Target, a thioesterase from Tistrella: MTAAPDHLPVQEGIVSMHPFVVRRTARWSDCDPAGVVYAGRFPLYMLDACHLFGEHVLKPALPPGISHRAPGKGIEMEFLSPLWPGDVFDIEIHPGGAGAHTTHLLIAARRADDGRPVFIGRVSSIRVSDEDRTVTMPVPPALCAVLDDQAARSGPLPEILHKLSPATRFAKG

Starting nanobody: DVQLQESGGGLVQAGGSLRLSCAASGSVDDFNSLGWWRQAPGKEREFVARIIFGETITLADSVKGRFTISIDSAENTLALQMNRLKPEDTAVYYCFASREFYYWGQGTQVTVSS

Predicted starting complex, target first:
């Protein structure tokens, strides 16, 4: 039967491209002795999903010679509710804007069964020279275009993510 | 918050011209990307034109050579000059801006009669 978890592999799977959504099952190996997912795992869930966003949304759309990868600049998270072993949750990723040298992703994780928020986050990356990682580089226009297109096709940004944009001006990013 | 307001839409005969404008509540120079998307009845929203970092211009293949996008810093507006209009250009045209979020205007109707 197709009711078997072919959309729920042992680790994680992409369930939507617009918006980009990764579905994951909390494992006992992620949990503390009391049987709840250790909060220190939430950043890893988020970053793993962001890597899939890079590989599946950015990489295929960028022209040759423009890498989707860039060093991390910062992570912001708010933990909203616990996960228990076996809980299925969705990690939804939206483009969060860009500055002159930085790009941002906004992330909301929700339980798949009832939509209860588990965590929200913002992951920021900075463009640097391949030759000298201490030298910042402009965000390539092609990358901005890919992010714009993803945002345009993904529908409105979920309201819960609006508070994660502390920047007040373009270029301060 | 950022507010975008389109103007300049209307009815025009095929082969005619229209100029759309988009006023922003903040400085147009503060956005990473400014542009135009359009949506015809029963169709998905499609890209028309954009300016990235005030310098890099991209247009959809269907409008290249006919449409021109520009920023008027003195008027603080984004403009779309549309020439040699075709009935296929009939759509609601939306102003789009990218900064810390993605912002959309309410849209302005362009109708091209044959």
């Amino acid at each position: 039967m197709t009711a078997a978890p072919d959309h729920l592999p042992v680790q994680e799977g992409i369930v939507s491209m617009h918006p980009f959504v990764v579905r994951r099952t909390a494992r006992w190996s992620d949990c503390d002795p009391a049987g709840v997912v250790y909060a220190g795992r939430f950043p890893l869930y988020m970053l793993d999903a962001c890597h899939l966003f890079g590989e599946h949304v950015l990489k295929p759309a960028l022209p040759p010679g423009i890498s989707h990868r860039a060093p991390g600049k910062g992570i912001e998270m708010e933990f909203l509710s616990p996960l228990w072993p076996g809980d299925v949750f969705d990690i939804e990723i939206h483009p969060g804007g860009a500055g002159a040298h930085t790009t941002h992703l906004l992330i909301a994780a929700r339980r798949a069964d009832d939509g209860r928020p588990v965590f929200i986050g913002r992951v920021s990356s900075i463009r640097v020279s391949d030759e000298d990682r201490t030298v910042t580089m402009p965000v390539p226009p092609a990358l901005c275009a890919v992010l714009d297109d993803q945002a345009a096709r993904s529908g409105p940004l979920p309201e819960i993510l609006h508070k994660l944009s502390p920047a007040t001006r373009f270029a301060k990013g | 918050d950022v507010q975008l307001q389109e103007s300049g839409g209307g009815l025009v005969q095929a082969g005619g011209s229209l100029r759309l404008s988009c006023a922003a509540s903040g400085s147009v120079d503060d956005f990473n990307s400014l542009g135009w998307w359009r949506q015809a009845p029963g169709k998905e929203r499609e890209f028309v034109a954009r300016i990235i970092f005030g310098e890099t211009i991209t247009l959809a293949d269907s409008v290249k050579g006919r449409f021109t996008i520009s920023i008027d810093s003195a008027e603080n507006t984004l403009a779309l000059q549309m020439n040699r209009l075709k009935p296929e250009d009939t759509a609601v045209y939306y102003c789009f801006a990218s900064r810390e979020f993605y912002y959309w205007g309410q849209g302005t109707q362009v109708t091209v009669s044959s």

The site combined a helical face of the target (including Pro141, Cys144, Ala145, Asp148, Asp149 and Ala152) with a strand and loop running from Pro95 to Ala98. On the binder, Ser33 in CDR1 hydrogen-bonded to target Asp148, while Arg50 in CDR2 formed salt bridges with Asp148 and Asp149. The rest of the CDR2 contacts clustered around Pro141 and Cys144, CDR3 lay along the strand, and framework Trp37 and Trp104 rested against Ala152.

Numbering is sequential along each chain, not an antibody scheme. All structures and outcomes here were computed, and none was measured. Each mutation was made in the baseline, meaning the best design up to that point.

## Trial 1: Phe31 to Asp

In simulations, the Phe31 to Asp variant was predicted to bind less favorably than the baseline. Neither residue at this CDR1 position touched the target consistently. Some contacts even appeared elsewhere, including a backbone hydrogen bond from binder Phe101 to target Gly96, so the contacts do not explain the loss.

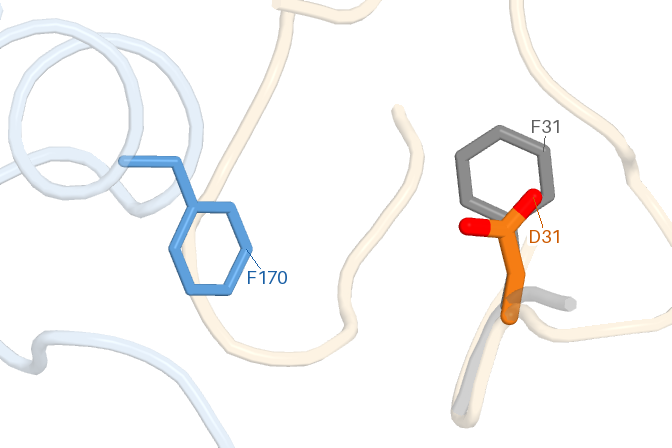
Phe31 to Asp near Phe170, with the old side chain gray, the new one orange and target residues blue. Each close-up shows one of several predicted models, with close polar atoms joined by dashes; the text goes by what most predictions agree on, which may be fewer bonds.

## Trial 2: Glu100 to Leu

With Glu100 changed to Leu in CDR3, predicted affinity stayed about the same. Glutamate had only grazed target Gly96, Gly97 and Ala167, whereas leucine settled against His104 and Pro166. That added nonpolar contact brought no clear gain, and Glu100 stayed.

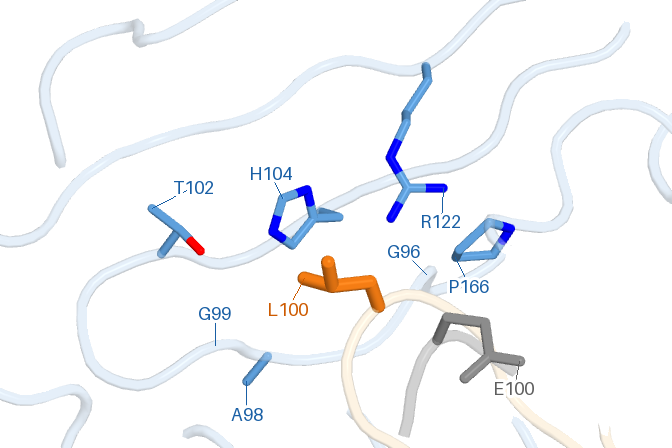
Glu100 to Leu, with target residues including Gly96, His104 and Pro166.

## Trial 3: Ser33 to Asp

Ser33 to Asp appeared highly unfavorable to predicted binding. The serine had hydrogen-bonded to target Asp148, and the variant could not be placed reliably on the target. Losing that bond is a likely cause, perhaps compounded by putting one carboxylate beside another.

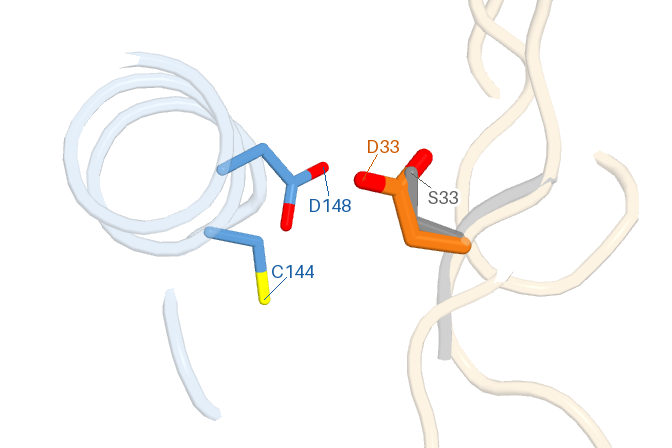
Ser33 to Asp, laid onto the baseline pose, beside target Cys144 and Asp148.

## Trial 4: Phe53 to Trp

With Trp in place of Phe53, modeled binding was about as strong as the baseline's. The original CDR2 ring lay against target Val139 and Cys144, while the larger indole met Gly99 instead. One contact patch seems to have been traded for another, and Phe53 was kept.

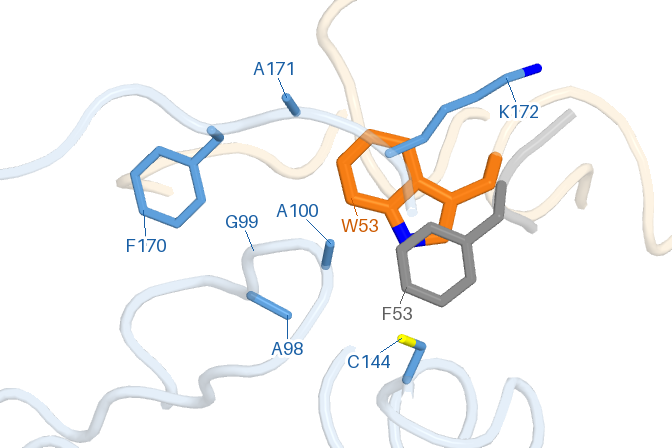
Phe53 to Trp, with target residues including Gly99, Cys144 and Phe170.

## Trial 5: Arg99 to Pro

When Arg99 to Pro was modeled, the complex was destabilized. The backbone of this CDR3 arginine had hydrogen-bonded to the backbone of target Ala98, whereas proline only brushed Gly96 to Ala98. Binder Phe53 also lost target Val139. New contacts from Glu100 and Tyr102 of the binder apparently could not compensate.

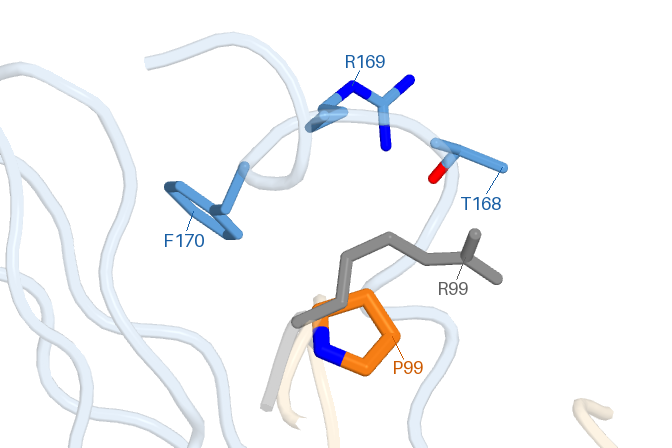
Arg99 to Pro near target Thr168, Arg169 and Phe170.

## Trial 6: Ser33 to Pro

By the model's reckoning, Ser33 to Pro made a far weaker binder, with no dependable binding pose. Proline has no hydroxyl to offer target Asp148, so this again pointed to the lost hydrogen bond, though its ring may also have strained CDR1.

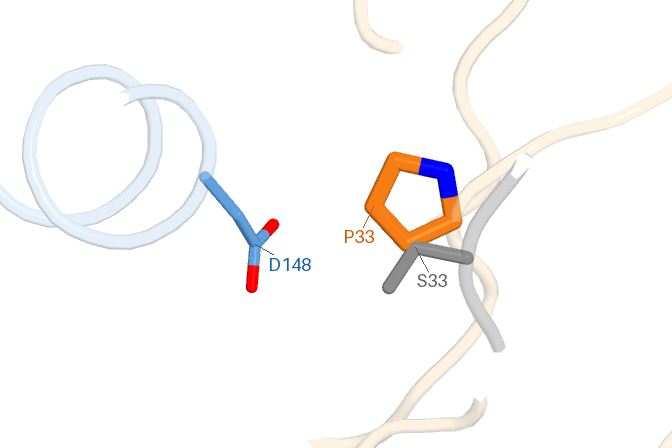
Ser33 to Pro beside target Asp148.

## Trial 7: Thr56 to Val

The Thr56 to Val variant was computed to bind about as favorably as the baseline. Both side chains sat against target Pro141 from CDR2. Valine has nearly threonine's shape, with a methyl replacing the hydroxyl, which suggests that fit mattered more than polarity here. Thr56 remained.

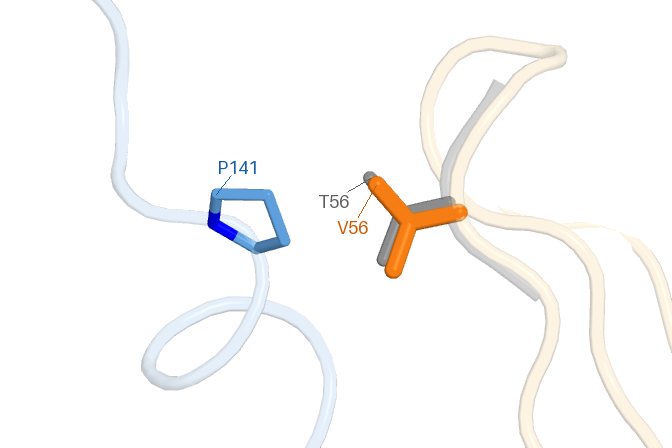
Thr56 to Val against target Pro141.

## Trial 8: Arg99 to Leu

Changing Arg99 to Leu lowered predicted affinity. Leucine made only glancing contact with target Gly97, Ala98 and Phe170, and the backbone bond to Ala98 vanished. As with proline, binder Phe53 lost Val139 while Tyr102 gained a hydrogen bond to Asp148. Since leucine has an ordinary backbone, the arginine side chain may have helped position the loop.

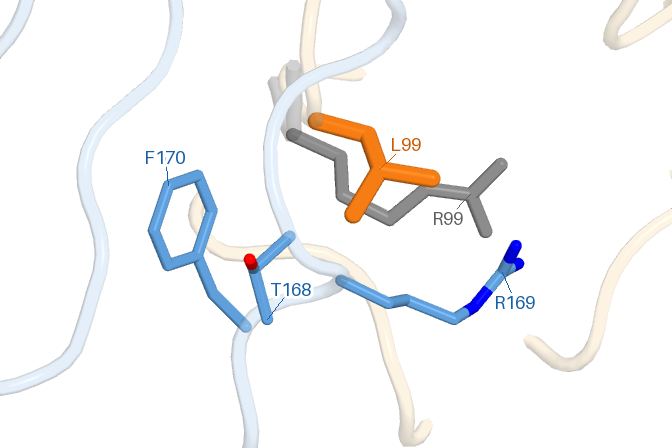
Arg99 to Leu near target Thr168, Arg169 and Phe170.

## Trial 9: Phe96 to Leu

Phe96 to Leu, at the base of CDR3, seemed inconsequential for predicted binding. The ring had pressed against target Asp148, which leucine scarcely reached. Binder Tyr102 gained hydrogen bonds to Asp148 and Phe53 met Gly99, while Arg99 lost its bond to Ala98. These shifts may have canceled out, and Phe96 was retained.

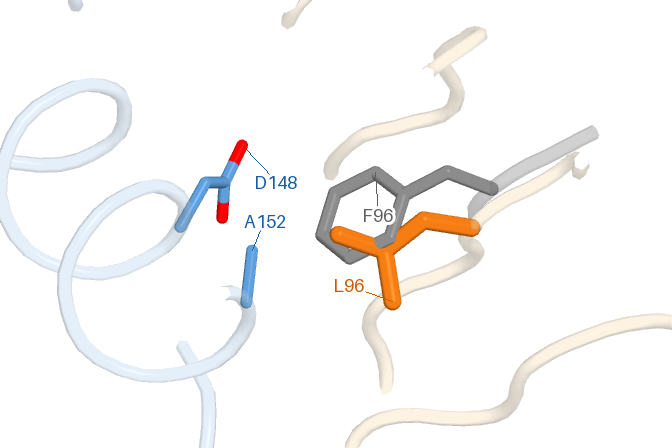
Phe96 to Leu near target Asp148 and Ala152.

## Trial 10: Arg50 to Ile

With Ile replacing Arg50, predicted binding was much weaker. Arginine had lain across target Ala145 and paired with Asp148 and Asp149, but the variant yielded no trustworthy pose. A short hydrocarbon side chain would probably leave that acidic patch without its positive partner.

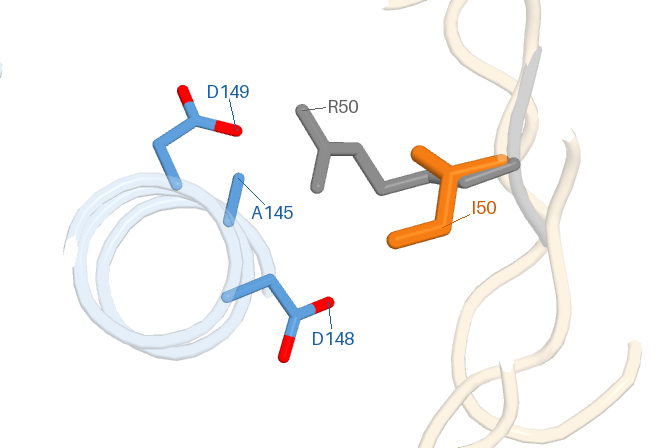
Arg50 to Ile, laid onto the baseline pose, facing target Ala145, Asp148 and Asp149.

## Trial 11: Phe96 to Lys

Modeling Phe96 to Lys greatly destabilized the complex. Lysine formed no salt bridge with target Asp148, only skimming it and Ala151, and the binder shifted. Binder Arg50 lost its bridge to Asp148, Trp37 left Asp149, and Thr56 left Pro141, despite new hydrogen bonds to target Ala98 and Gly99. A positive charge near an acid was evidently not enough.

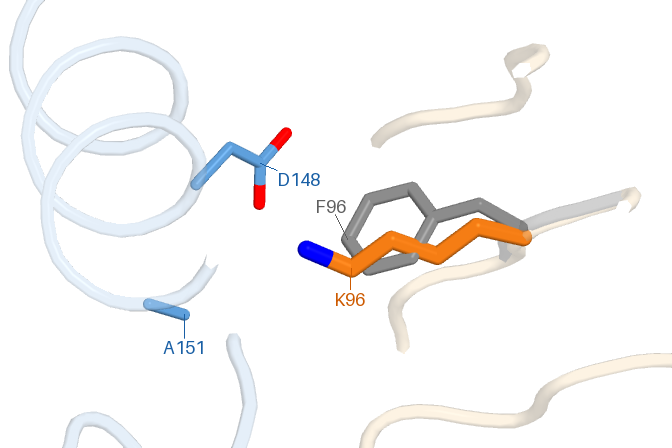
Phe96 to Lys near target Asp148 and Ala151, with the old binder laid onto the new pose.

## Trial 12: Asp29 to Tyr

The model rated the Asp29 to Tyr variant about as good a binder as the baseline. Neither side chain at this CDR1 position made lasting contact with the target, which fits the neutral result. Binder Arg50 added a hydrogen bond to the backbone of target Ala145, but the mutation was not kept.

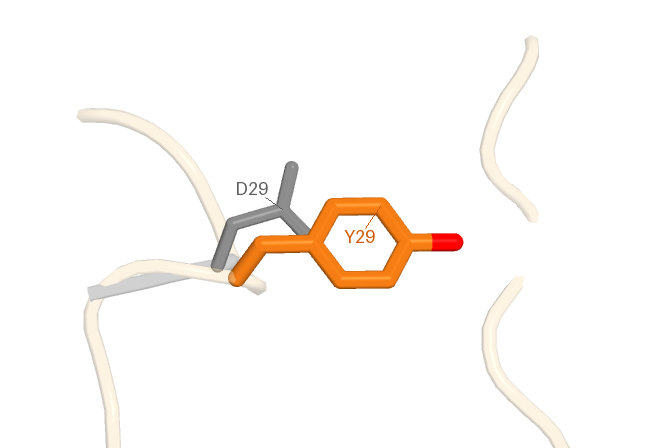
Asp29 to Tyr, with no target residue close enough to draw.

## Trial 13: Glu100 to Asp

The Glu100 to Asp variant was predicted to bind more favorably and became the new baseline. Glutamate's faint contacts with target Gly96, Gly97 and Ala167 gave way to aspartate resting against Pro166. Leucine had reached Pro166 without benefit, so that contact alone is not the explanation. Perhaps the shorter acid suited the loop's bound shape better.

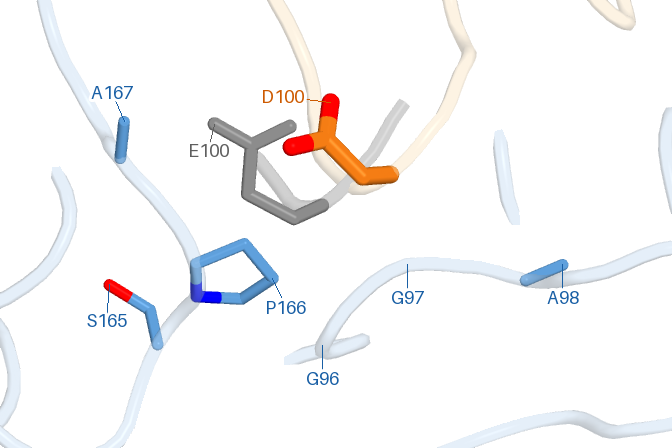
Glu100 to Asp, with target residues including Gly96, Gly97, Pro166 and Ala167.

## Trial 14: Thr56 to Ile

With Thr56 changed to Ile, predicted affinity fell sharply. Isoleucine still touched target Pro141, and binder Phe53 gained contact with Cys144, so the contacts show no obvious cause. Valine had been tolerated, though on the earlier baseline, so the extra carbon may have been too much.

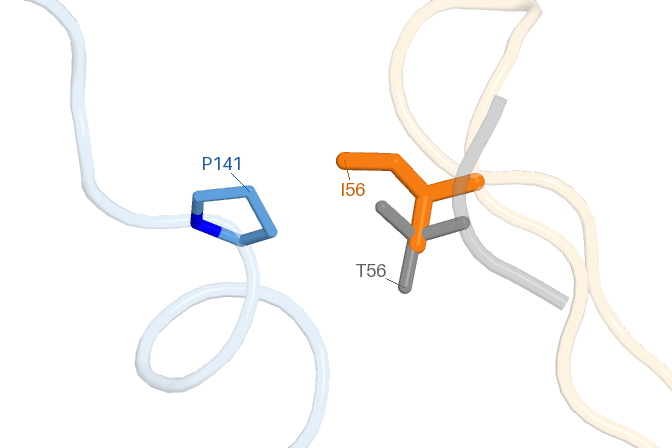
Thr56 to Ile against target Pro141.

## Trial 15: Ser33 to Ala

Ser33 to Ala looked strongly unfavorable in the model, which could not settle on a convincing pose. Alanine removes only the hydroxyl, adding no charge or bulk. This was the cleanest evidence that the hydrogen bond to target Asp148 helped anchor the binder.

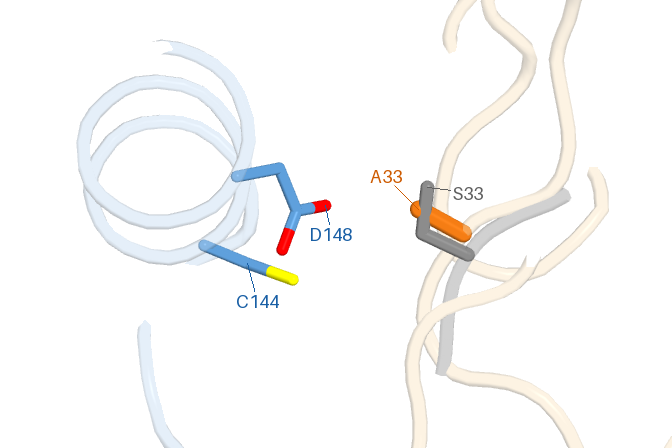
Ser33 to Ala beside target Cys144 and Asp148.

## Trial 16: Phe96 to Trp

With Trp at the position of Phe96, computed binding was far weaker. The indole still lay against target Asp148, but binder Ser98 lost the hydrogen bond it made to that residue in the current baseline. Binder Phe53 picked up Cys144. Extra bulk may have disturbed the bonding around Asp148, in a space that had accepted the smaller leucine.

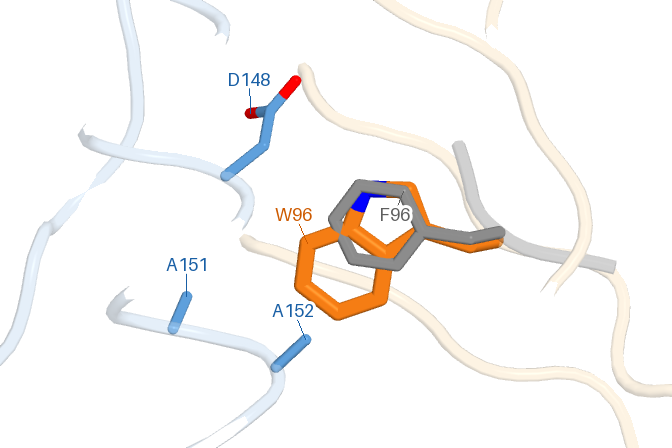
Phe96 to Trp near target Asp148, Ala151 and Ala152.

## Trial 17: Ile52 to Val

When Ile52 to Val was modeled, the complex was severely destabilized. This CDR2 isoleucine had spanned target Pro141, Cys144 and Ala145, while valine reached only Pro141. Removing a single carbon probably left a gap against the helix, which a new contact between binder Tyr102 and target Leu147 did not offset.

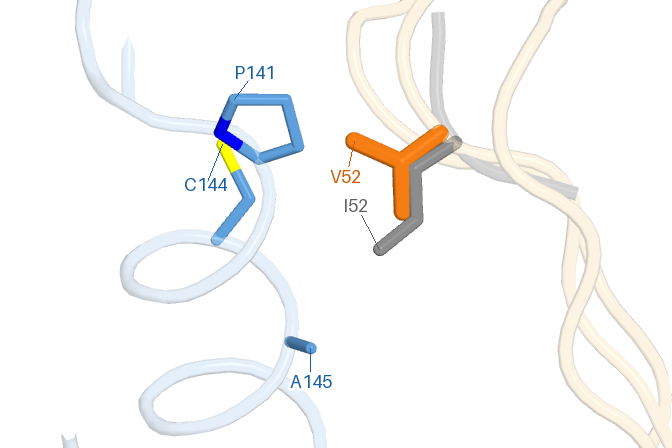
Ile52 to Val facing target Pro141, Cys144 and Ala145.

## Trial 18: Phe53 to Tyr

By the model's reckoning, Phe53 to Tyr gave a stronger binder, and it was carried forward. In this baseline the phenylalanine leaned on target Pro141. Tyrosine kept that contact and added a hydrogen bond to the backbone of Val139. Its hydroxyl probably accounts for the gain, since added ring size with tryptophan had not helped earlier.

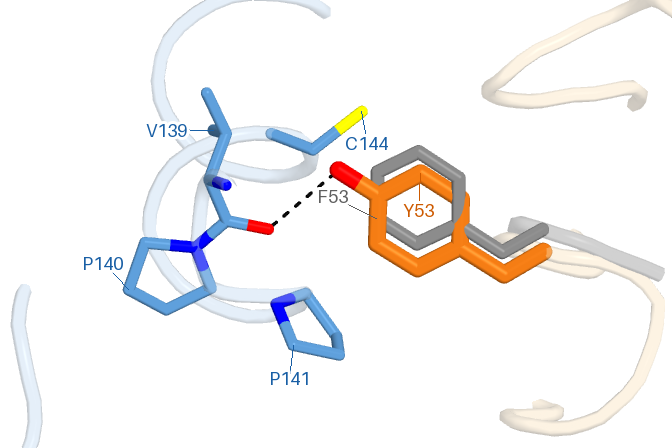
Phe53 to Tyr beside target Val139, Pro140, Pro141 and Cys144.

## The resulting design

The best design combined Glu100 to Asp with Phe53 to Tyr. It was predicted to bind far better than the starting nanobody, with a confidently modeled interface.

Final sequence: DVQLQESGGGLVQAGGSLRLSCAASGSVDDFNSLGWWRQAPGKEREFVARIIYGETITLADSVKGRFTISIDSAENTLALQMNRLKPEDTAVYYCFASRDFYYWGQGTQVTVSS

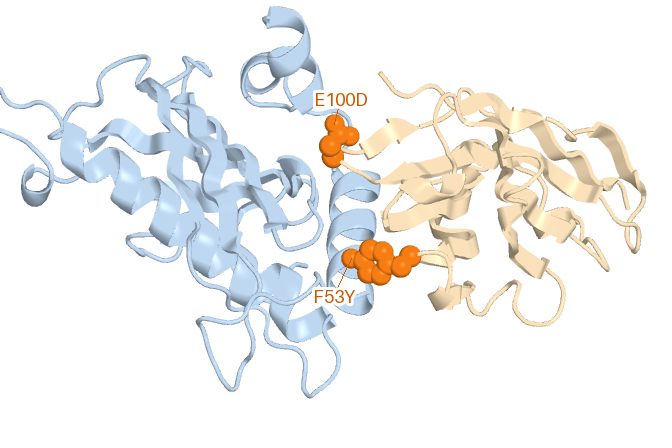
The final complex, with the target pale blue, the binder pale orange and the changed side chains as orange spheres.

At the target's acidic patch, the predictions favored a small hydroxyl at binder position 33 and arginine at 50. In the final model, Ser33 and Ser98 hydrogen-bonded to Asp148, and Arg50 paired with Asp149. Position 96 next to them favored a midsized hydrophobic residue, Phe or Leu.

Around target Pro141, they favored isoleucine at binder position 52, a small branched Thr or Val at 56, and tyrosine at 53 to reach the Val139 backbone. In CDR3, they favored Arg99, whose backbone met target Ala98, and a short acid at 100. Binder Phe101, Tyr102, Trp37 and Trp104 supplied further packing but were never varied.

The changes to avoid, according to these predictions, were removing the Ser33 hydroxyl or the Arg50 charge, shortening Ile52, and putting Ile at 56 or Lys or Trp at 96. Smaller penalties came with Pro or Leu at 99 and with Asp at 31, even though position 31 made no consistent contact.